# Reading a nanobody interface with a HicB antitoxin

The starting design is a nanobody (VHH) that sits across a strand and a neighbouring helix of its target, an Actinomycetes HicB family antitoxin from a type II toxin-antitoxin system.

Target sequence: MVVGRPTYTALASRDGRWWLIRVPGLGHNPEDGIYTQARKRADIEPMARELIALCLEVAMDSFDVQVELPGRS

Starting design: QVQLVESGGGLVQAGGSLRLSCAASRRIFRSWTIAWFRQAPGKEREFVAKITWLNGRTTYGDSVKGRFTISRDNAEYLVYLQMDSLKPEDTAVYYCAASDVYLRESDEGFFDYWGQGTQVTVSS

Folding the sequences together gives this model.
Amino acid sequence: MVVGRPTYTALASRDGRWWLIRVPGLGHNPEDGIYTQARKRADIEPMARELIALCLEVAMDSFDVQVELPGRS
Amino acid sequence: QVQLVESGGGLVQAGGSLRLSCAASRRIFRSWTIAWFRQAPGKEREFVAKITWLNGRTTYGDSVKGRFTISRDNAEYLVYLQMDSLKPEDTAVYYCAASDVYLRESDEGFFDYWGQGTQVTVSS
């Protein structure tokens, strides 16, 4: 039996000088998700990865992260 | 917006113990990061301890590691700092601080919410 690597979505939006990062479906209340922030766009994936690893207590390299920037509304 | 109020400060003899409390004006949940900082007269504000609400993970400053314990209540309104084996150099104003996200960093500039502080004085 082969189990593939999980992939988690990190939703990033700019508000002021920070990128707010939300990973839905995780945490005590999965509908709320878990949150962190990054100063630069390049830091979004690393911060999301750290947040997910902390939440799930897994190795940083055991999963994939897909960063998504919600469209303008 | 959240308001933070520290309590439990006072005068204690060296070797003694004290427990500080930080009360939040509303329930703290999700990925909040809560920390204690302290500032002695004439010194820069120093990181003491933080707790990540998400999973209860804690981090301590080197000068308090092994002596202080940060914890939280089940109702999600209170954060505690248990201070054991107190030394005169622990004398400071202790501040509760918070951010509404997970923070990797412990630098004070990353925390948006601050209490007014509570004085702890450790006599020899």

In the binder's CDR3, Y102 pairs its backbone with target Y35 and reaches toward the helix, where binder R104 forms a salt bridge with target E50. CDR2 also rests on the helix, while CDR1 meets target D32 and Y35.

All structures and outcomes here are computed predictions, not measurements. Numbering is sequential along each chain, and the parent sequence means the best design so far.

## 1. I28L/F29S/R30S

Q: What does I28L/F29S/R30S do in CDR1?

A: Predicted binding is greatly improved, and this becomes the parent sequence. R30 contacted target Y35 and formed a salt bridge with D32; S30 instead hydrogen-bonds to the target H28 backbone. Neither L28 nor S29 makes steady contact. Smaller side chains may help the loop settle, but this variant cannot separate the changes.

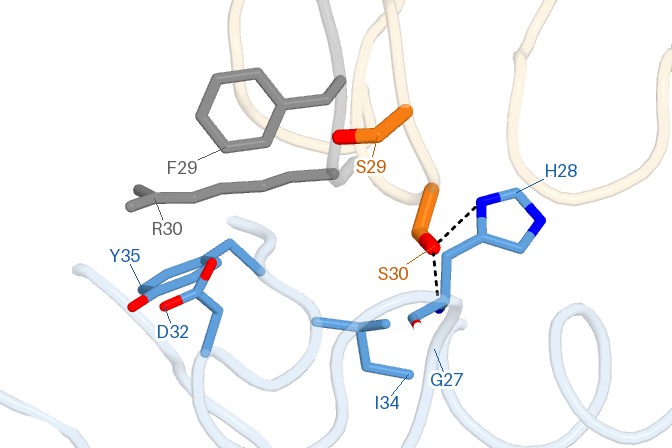
R30S and F29S, with old side chains gray and new ones orange, near target H28, D32 and Y35 in blue. These views use one predicted model apiece and draw its polar contacts as dashes; the discussion ignores those that don't recur across predictions.

## 2. S31R/D100R/F110M

Q: How does S31R/D100R/F110M fare?

A: It ranks far worse. R31 still touches target Y35 but loses serine's hydrogen bond to its backbone, a possible cause. Contacts at binder positions 100 and 110 remain similar.

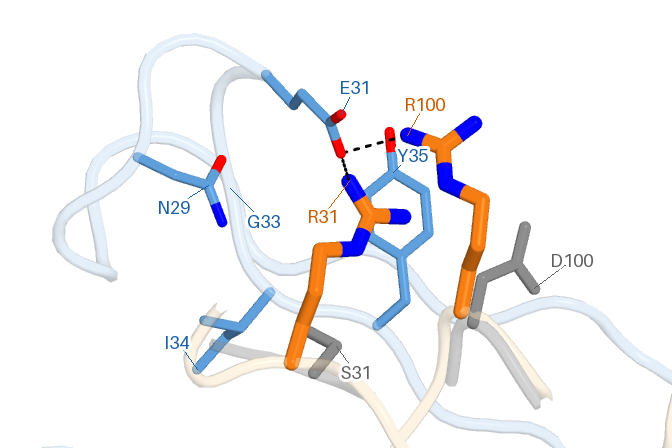
S31R and D100R near target I34 and Y35.

## 3. N55G

Q: What follows from N55G in CDR2?

A: Predicted binding is reduced. Either residue only grazes target L54, and the binder's own L54 gains contact with target L51, so contacts do not explain the loss.

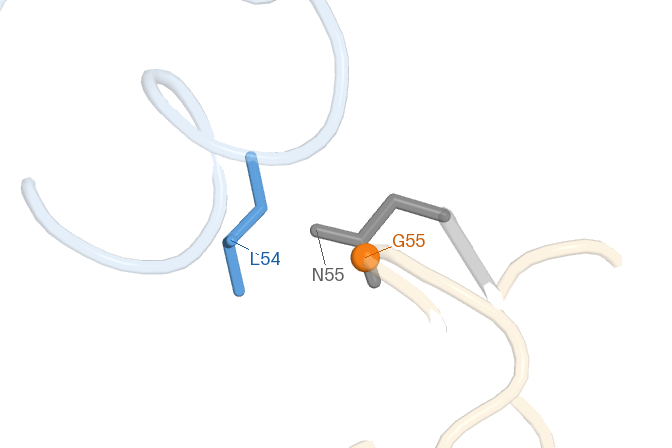
N55G beside target L54.

## 4. S30R/V101G/R104S

Q: What about S30R/V101G/R104S?

A: It is predicted to bind far worse and cannot be placed reliably. In the parent sequence, S30 bonds to target H28, V101 covers the Y35–Q37 strand, and R104 pairs with E50. Losing any of these could matter.

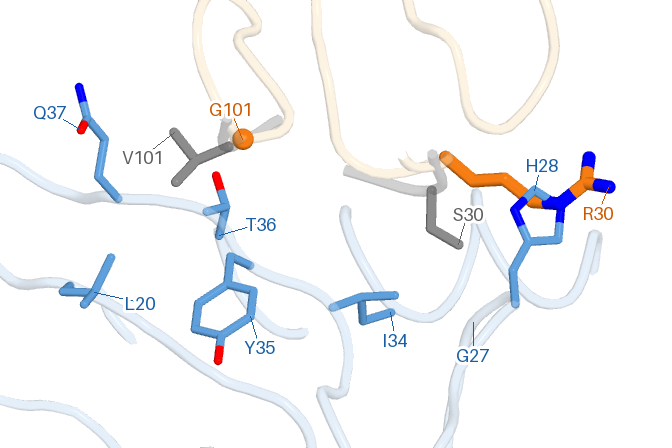
S30R and V101G, overlaid on the earlier pose, near target H28 and Y35–Q37.

## 5. V101R

Q: How does V101R affect the design?

A: Predicted binding is improved, and the change is carried forward. Arginine keeps valine's contacts with target Y35–Q37, reaches L20, hydrogen-bonds to Q37 and forms a salt bridge with D15. Its long stem and charged tip appear to suit this mixed surface. Elsewhere, new contacts include binder E105 against target W18.

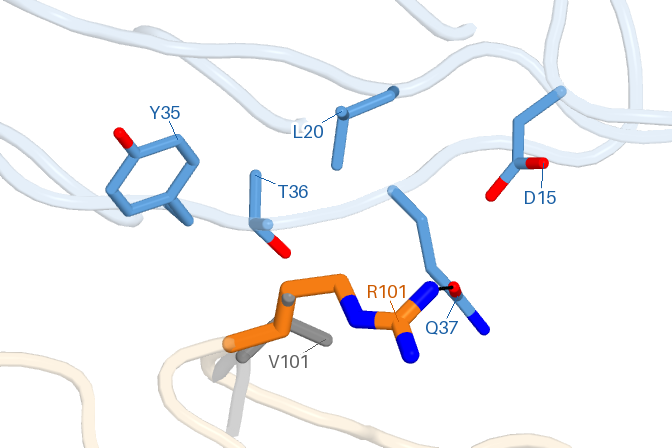
V101R with target D15, L20 and Y35–Q37.

## 6. W32A/D100E/R101Y

Q: Where does W32A/D100E/R101Y rank?

A: Far worse than the parent sequence. Y101 lies against target L20, Y35 and T36 but lacks arginine's polar links to D15 and Q37. E100 loses aspartate's contact with target Y35. Binder position 32 has no stable contact either way.

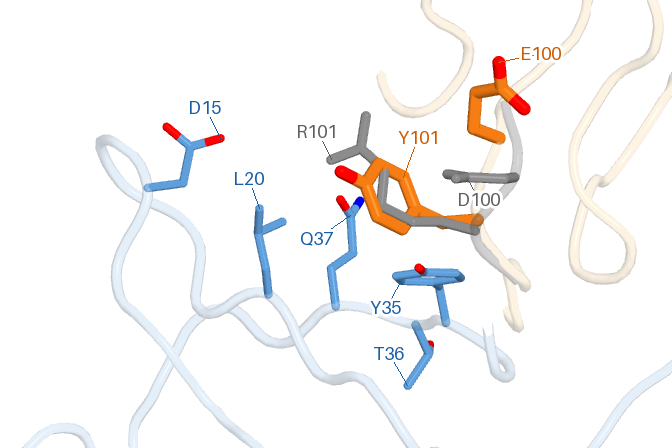
R101Y and D100E near target D15, Y35 and Q37.

## 7. D100E/R101Y

Q: And D100E/R101Y, with binder W32 retained?

A: This is also predicted to be very damaging, so the loss does not require W32A. The links to target D15 and Q37 again disappear, and E100 only brushes Y35. Either change could be responsible.

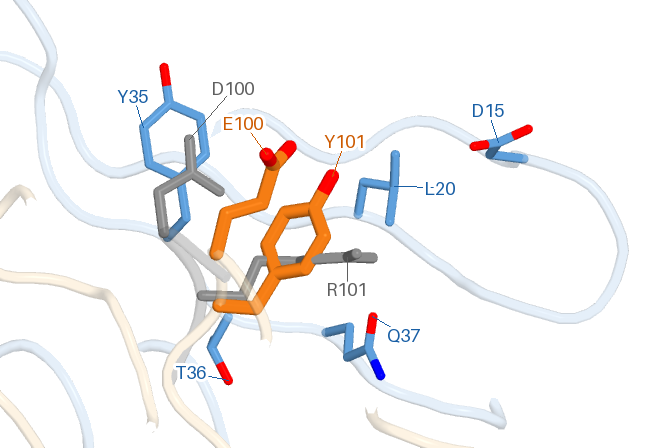
R101Y and D100E with target D15, L20 and Y35–Q37.

## 8. S30G/Y102Q/R104S

Q: What happens with S30G/Y102Q/R104S?

A: Predicted binding is sharply reduced, and the binder's placement becomes uncertain. Y102 and R104 both engaged target M47 and E50, so replacing them plausibly loosens the hold on the helix. S30G may also contribute.

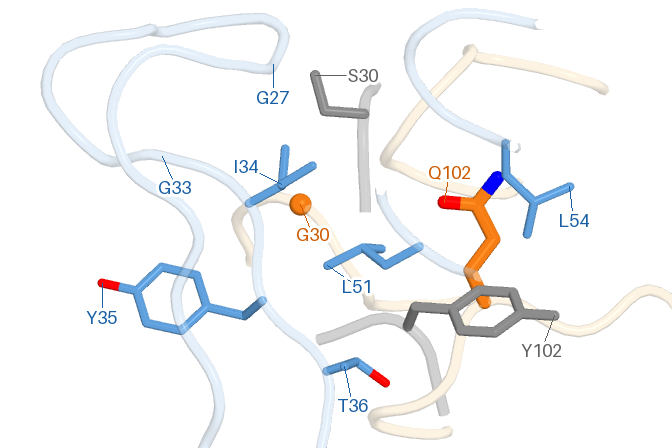
Y102Q and S30G, overlaid on the earlier pose, near target G27, Y35 and L51.

## 9. S29F

Q: What does S29F, a return to the starting residue, do?

A: The variant ranks far worse. S29 only skimmed target H28; F29 rests against D32, while binder R27 loses its packing with target H28 and binder E105 its hydrogen bond to target Q37. The ring may shift the fit, suggesting that F29S contributed to the first variant's gain.

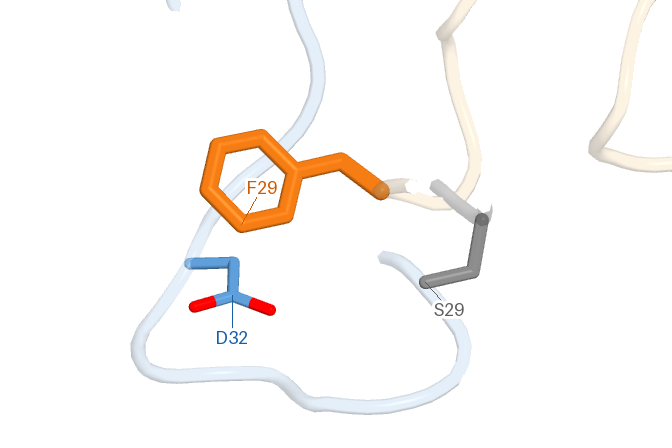
S29F near target D32, with the old binder overlaid on the new pose.

## 10. L54Y/D100F/R104V

Q: How does L54Y/D100F/R104V compare?

A: It is predicted to bind far worse, with no dependable arrangement on the target. Binder L54 lay against target L54 and C55, and D100 against target Y35. Rings might crowd these sites, and valine cannot replace the salt bridge to target E50.

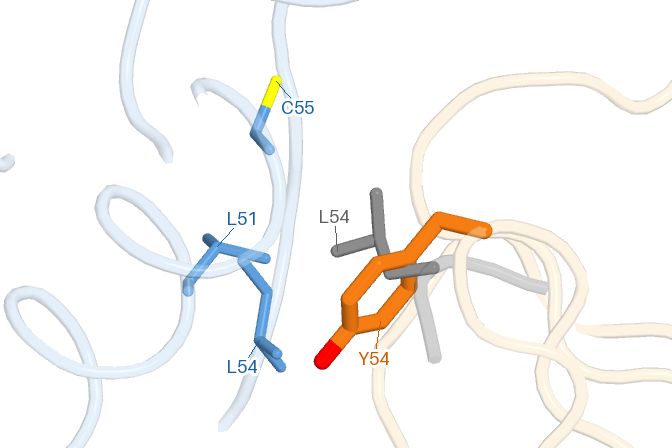
L54Y, overlaid on the earlier pose, near target L51, L54 and C55.

## 11. Y102N

Q: What is the effect of Y102N alone?

A: Predicted binding is greatly reduced, leaving no trustworthy model of the complex. Tyrosine nestled against target T36, M47, L51 and L54 and hydrogen-bonded to E50. Asparagine could make the same backbone bonds but is probably too small and polar to fill this space.

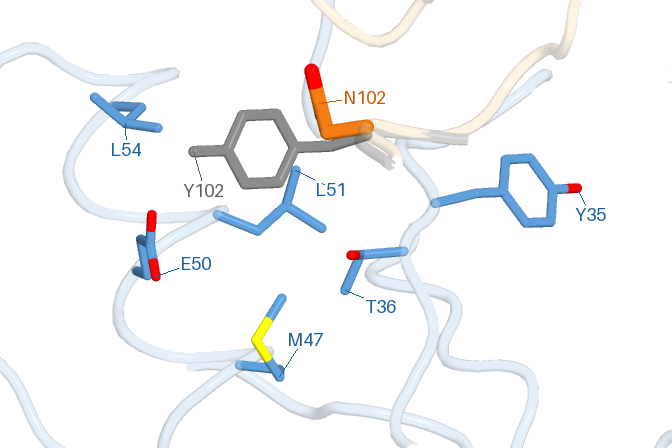
Y102N, overlaid on the earlier pose, among target T36, M47, E50, L51 and L54.

## 12. W32P/I34M/R101Y

Q: What comes of W32P/I34M/R101Y?

A: It ranks far worse. Y101 keeps the packing but loses the polar bonds to target D15 and Q37, and a new salt bridge from binder E105 to target R39 does not compensate. Binder positions 32 and 34 make no lasting contact, though proline could distort CDR1.

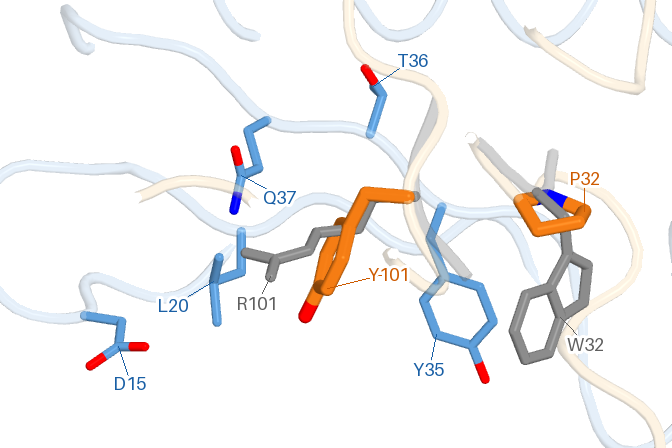
R101Y and W32P with target D15, L20 and Y35–Q37.

## 13. I34M

Q: What does the binder's I34M do by itself?

A: Predicted binding is essentially unchanged, and the parent sequence stays. Neither side chain steadily engages the target. The previous loss therefore more likely reflects W32P, R101Y or both.

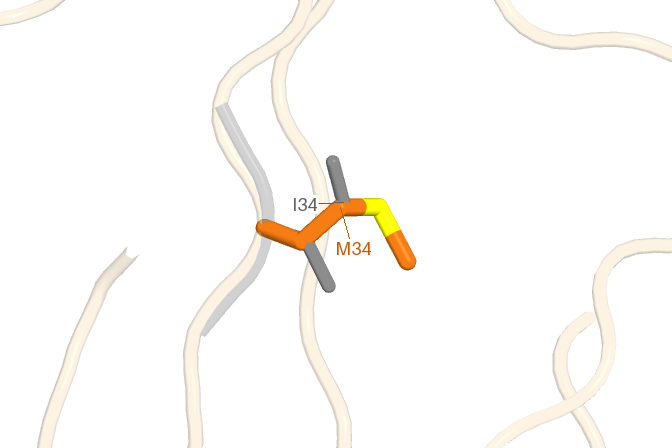
I34M, with no target residue near enough to draw.

## 14. S31G/D100E/R101P

Q: How does the design respond to S31G/D100E/R101P?

A: The combination is predicted to be very damaging, and no reliable binding arrangement emerges. All the replaced residues touched target Y35. Proline removes arginine's reach and may also bend the backbone beside binder Y102.

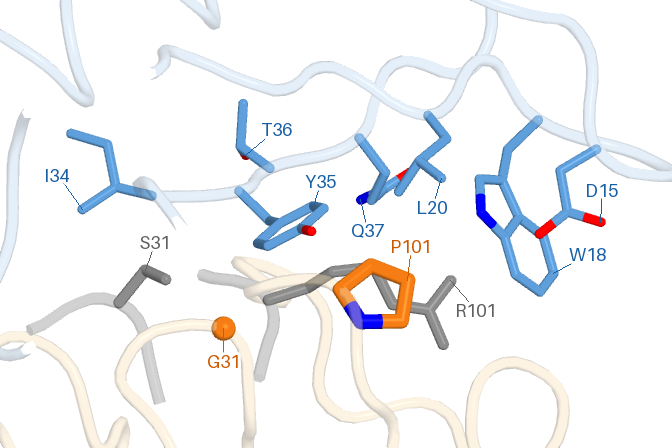
R101P and S31G with target D15, I34, Y35 and Q37.

## 15. W53S/G109E

Q: What results from W53S/G109E?

A: The pair is predicted to be advantageous and joins the parent sequence. Unlike glycine, E109 lightly touches target R17 and W18, and may benefit from R17's positive charge. Position 53 has no steady contact before or after. CDR1 also adjusts, with S29 meeting target Y35 and S30 meeting target G27. Neither change can be credited alone.

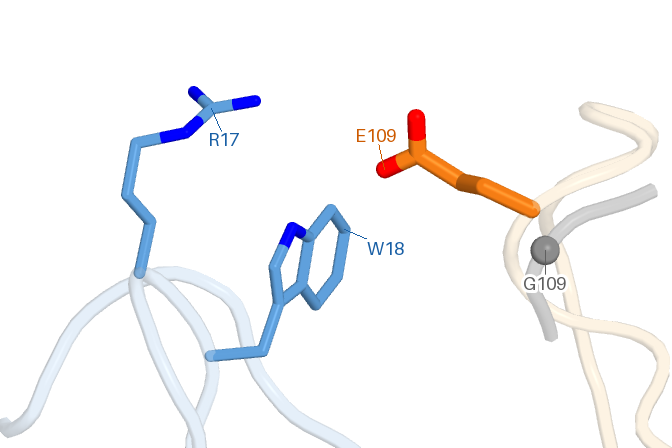
G109E near target R17 and W18.

## 16. S30Y

Q: What does S30Y do?

A: It is predicted to be tolerated, ranking about the same, and is not carried forward. Tyrosine exchanges serine's hydrogen bond to the target H28 backbone for packing against target G27, H28, I34 and C55, apparently an even trade.

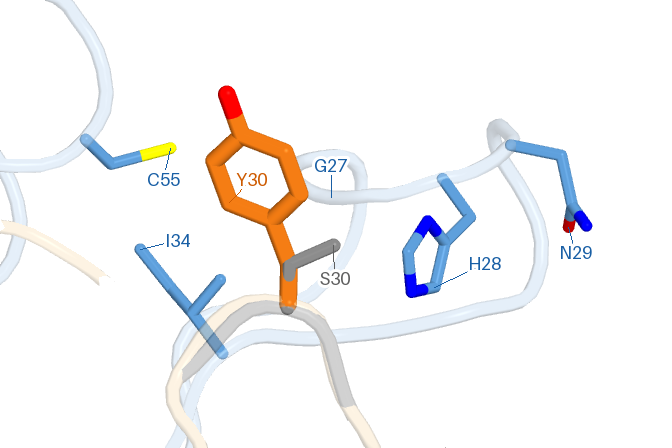
S30Y among target G27, H28, I34 and C55.

## What this target wants

The best design carries I28L/F29S/R30S/W53S/V101R/G109E. It ranks far better than the start, and its interface is predicted with confidence.

Final design: QVQLVESGGGLVQAGGSLRLSCAASRRLSSSWTIAWFRQAPGKEREFVAKITSLNGRTTYGDSVKGRFTISRDNAEYLVYLQMDSLKPEDTAVYYCAASDRYLRESDEEFFDYWGQGTQVTVSS

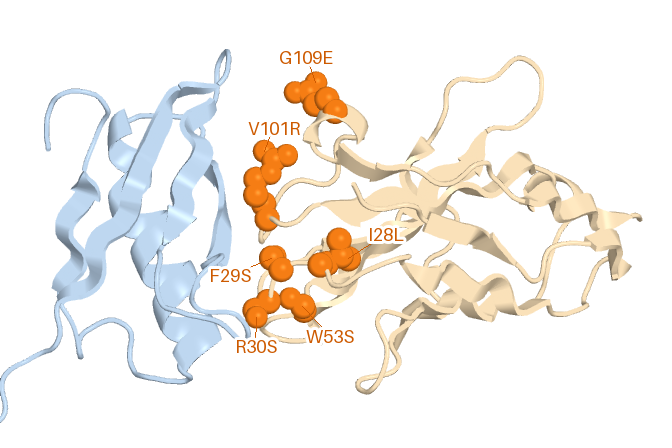
The final complex, with the target pale blue, the binder pale orange and side chains that differ from the start as orange spheres.

The predictions favor a CDR3 that spans the target's strand and helix. Binder Y102 supplies backbone pairing and a ring for the largely hydrophobic patch around target M47, L51 and L54. Position 101 favors arginine, which covers the strand and bonds to target Q37, although its salt bridge to D15 is not evident in the final model. Binder R104 complements target E50, but was only replaced alongside other changes.

Around this core, binder L54 and N55 rest on the helix, and binder E105 and F110 cover target W18. In CDR1, the predictions favor serine over phenylalanine at 29 and accept serine or tyrosine at 30, while S31 bonds to the target backbone.

They argue against glycine at 55 and a small polar residue at 102. Combinations that replace binder D100 or R104, or put glycine, proline or tyrosine at 101, also rank far worse.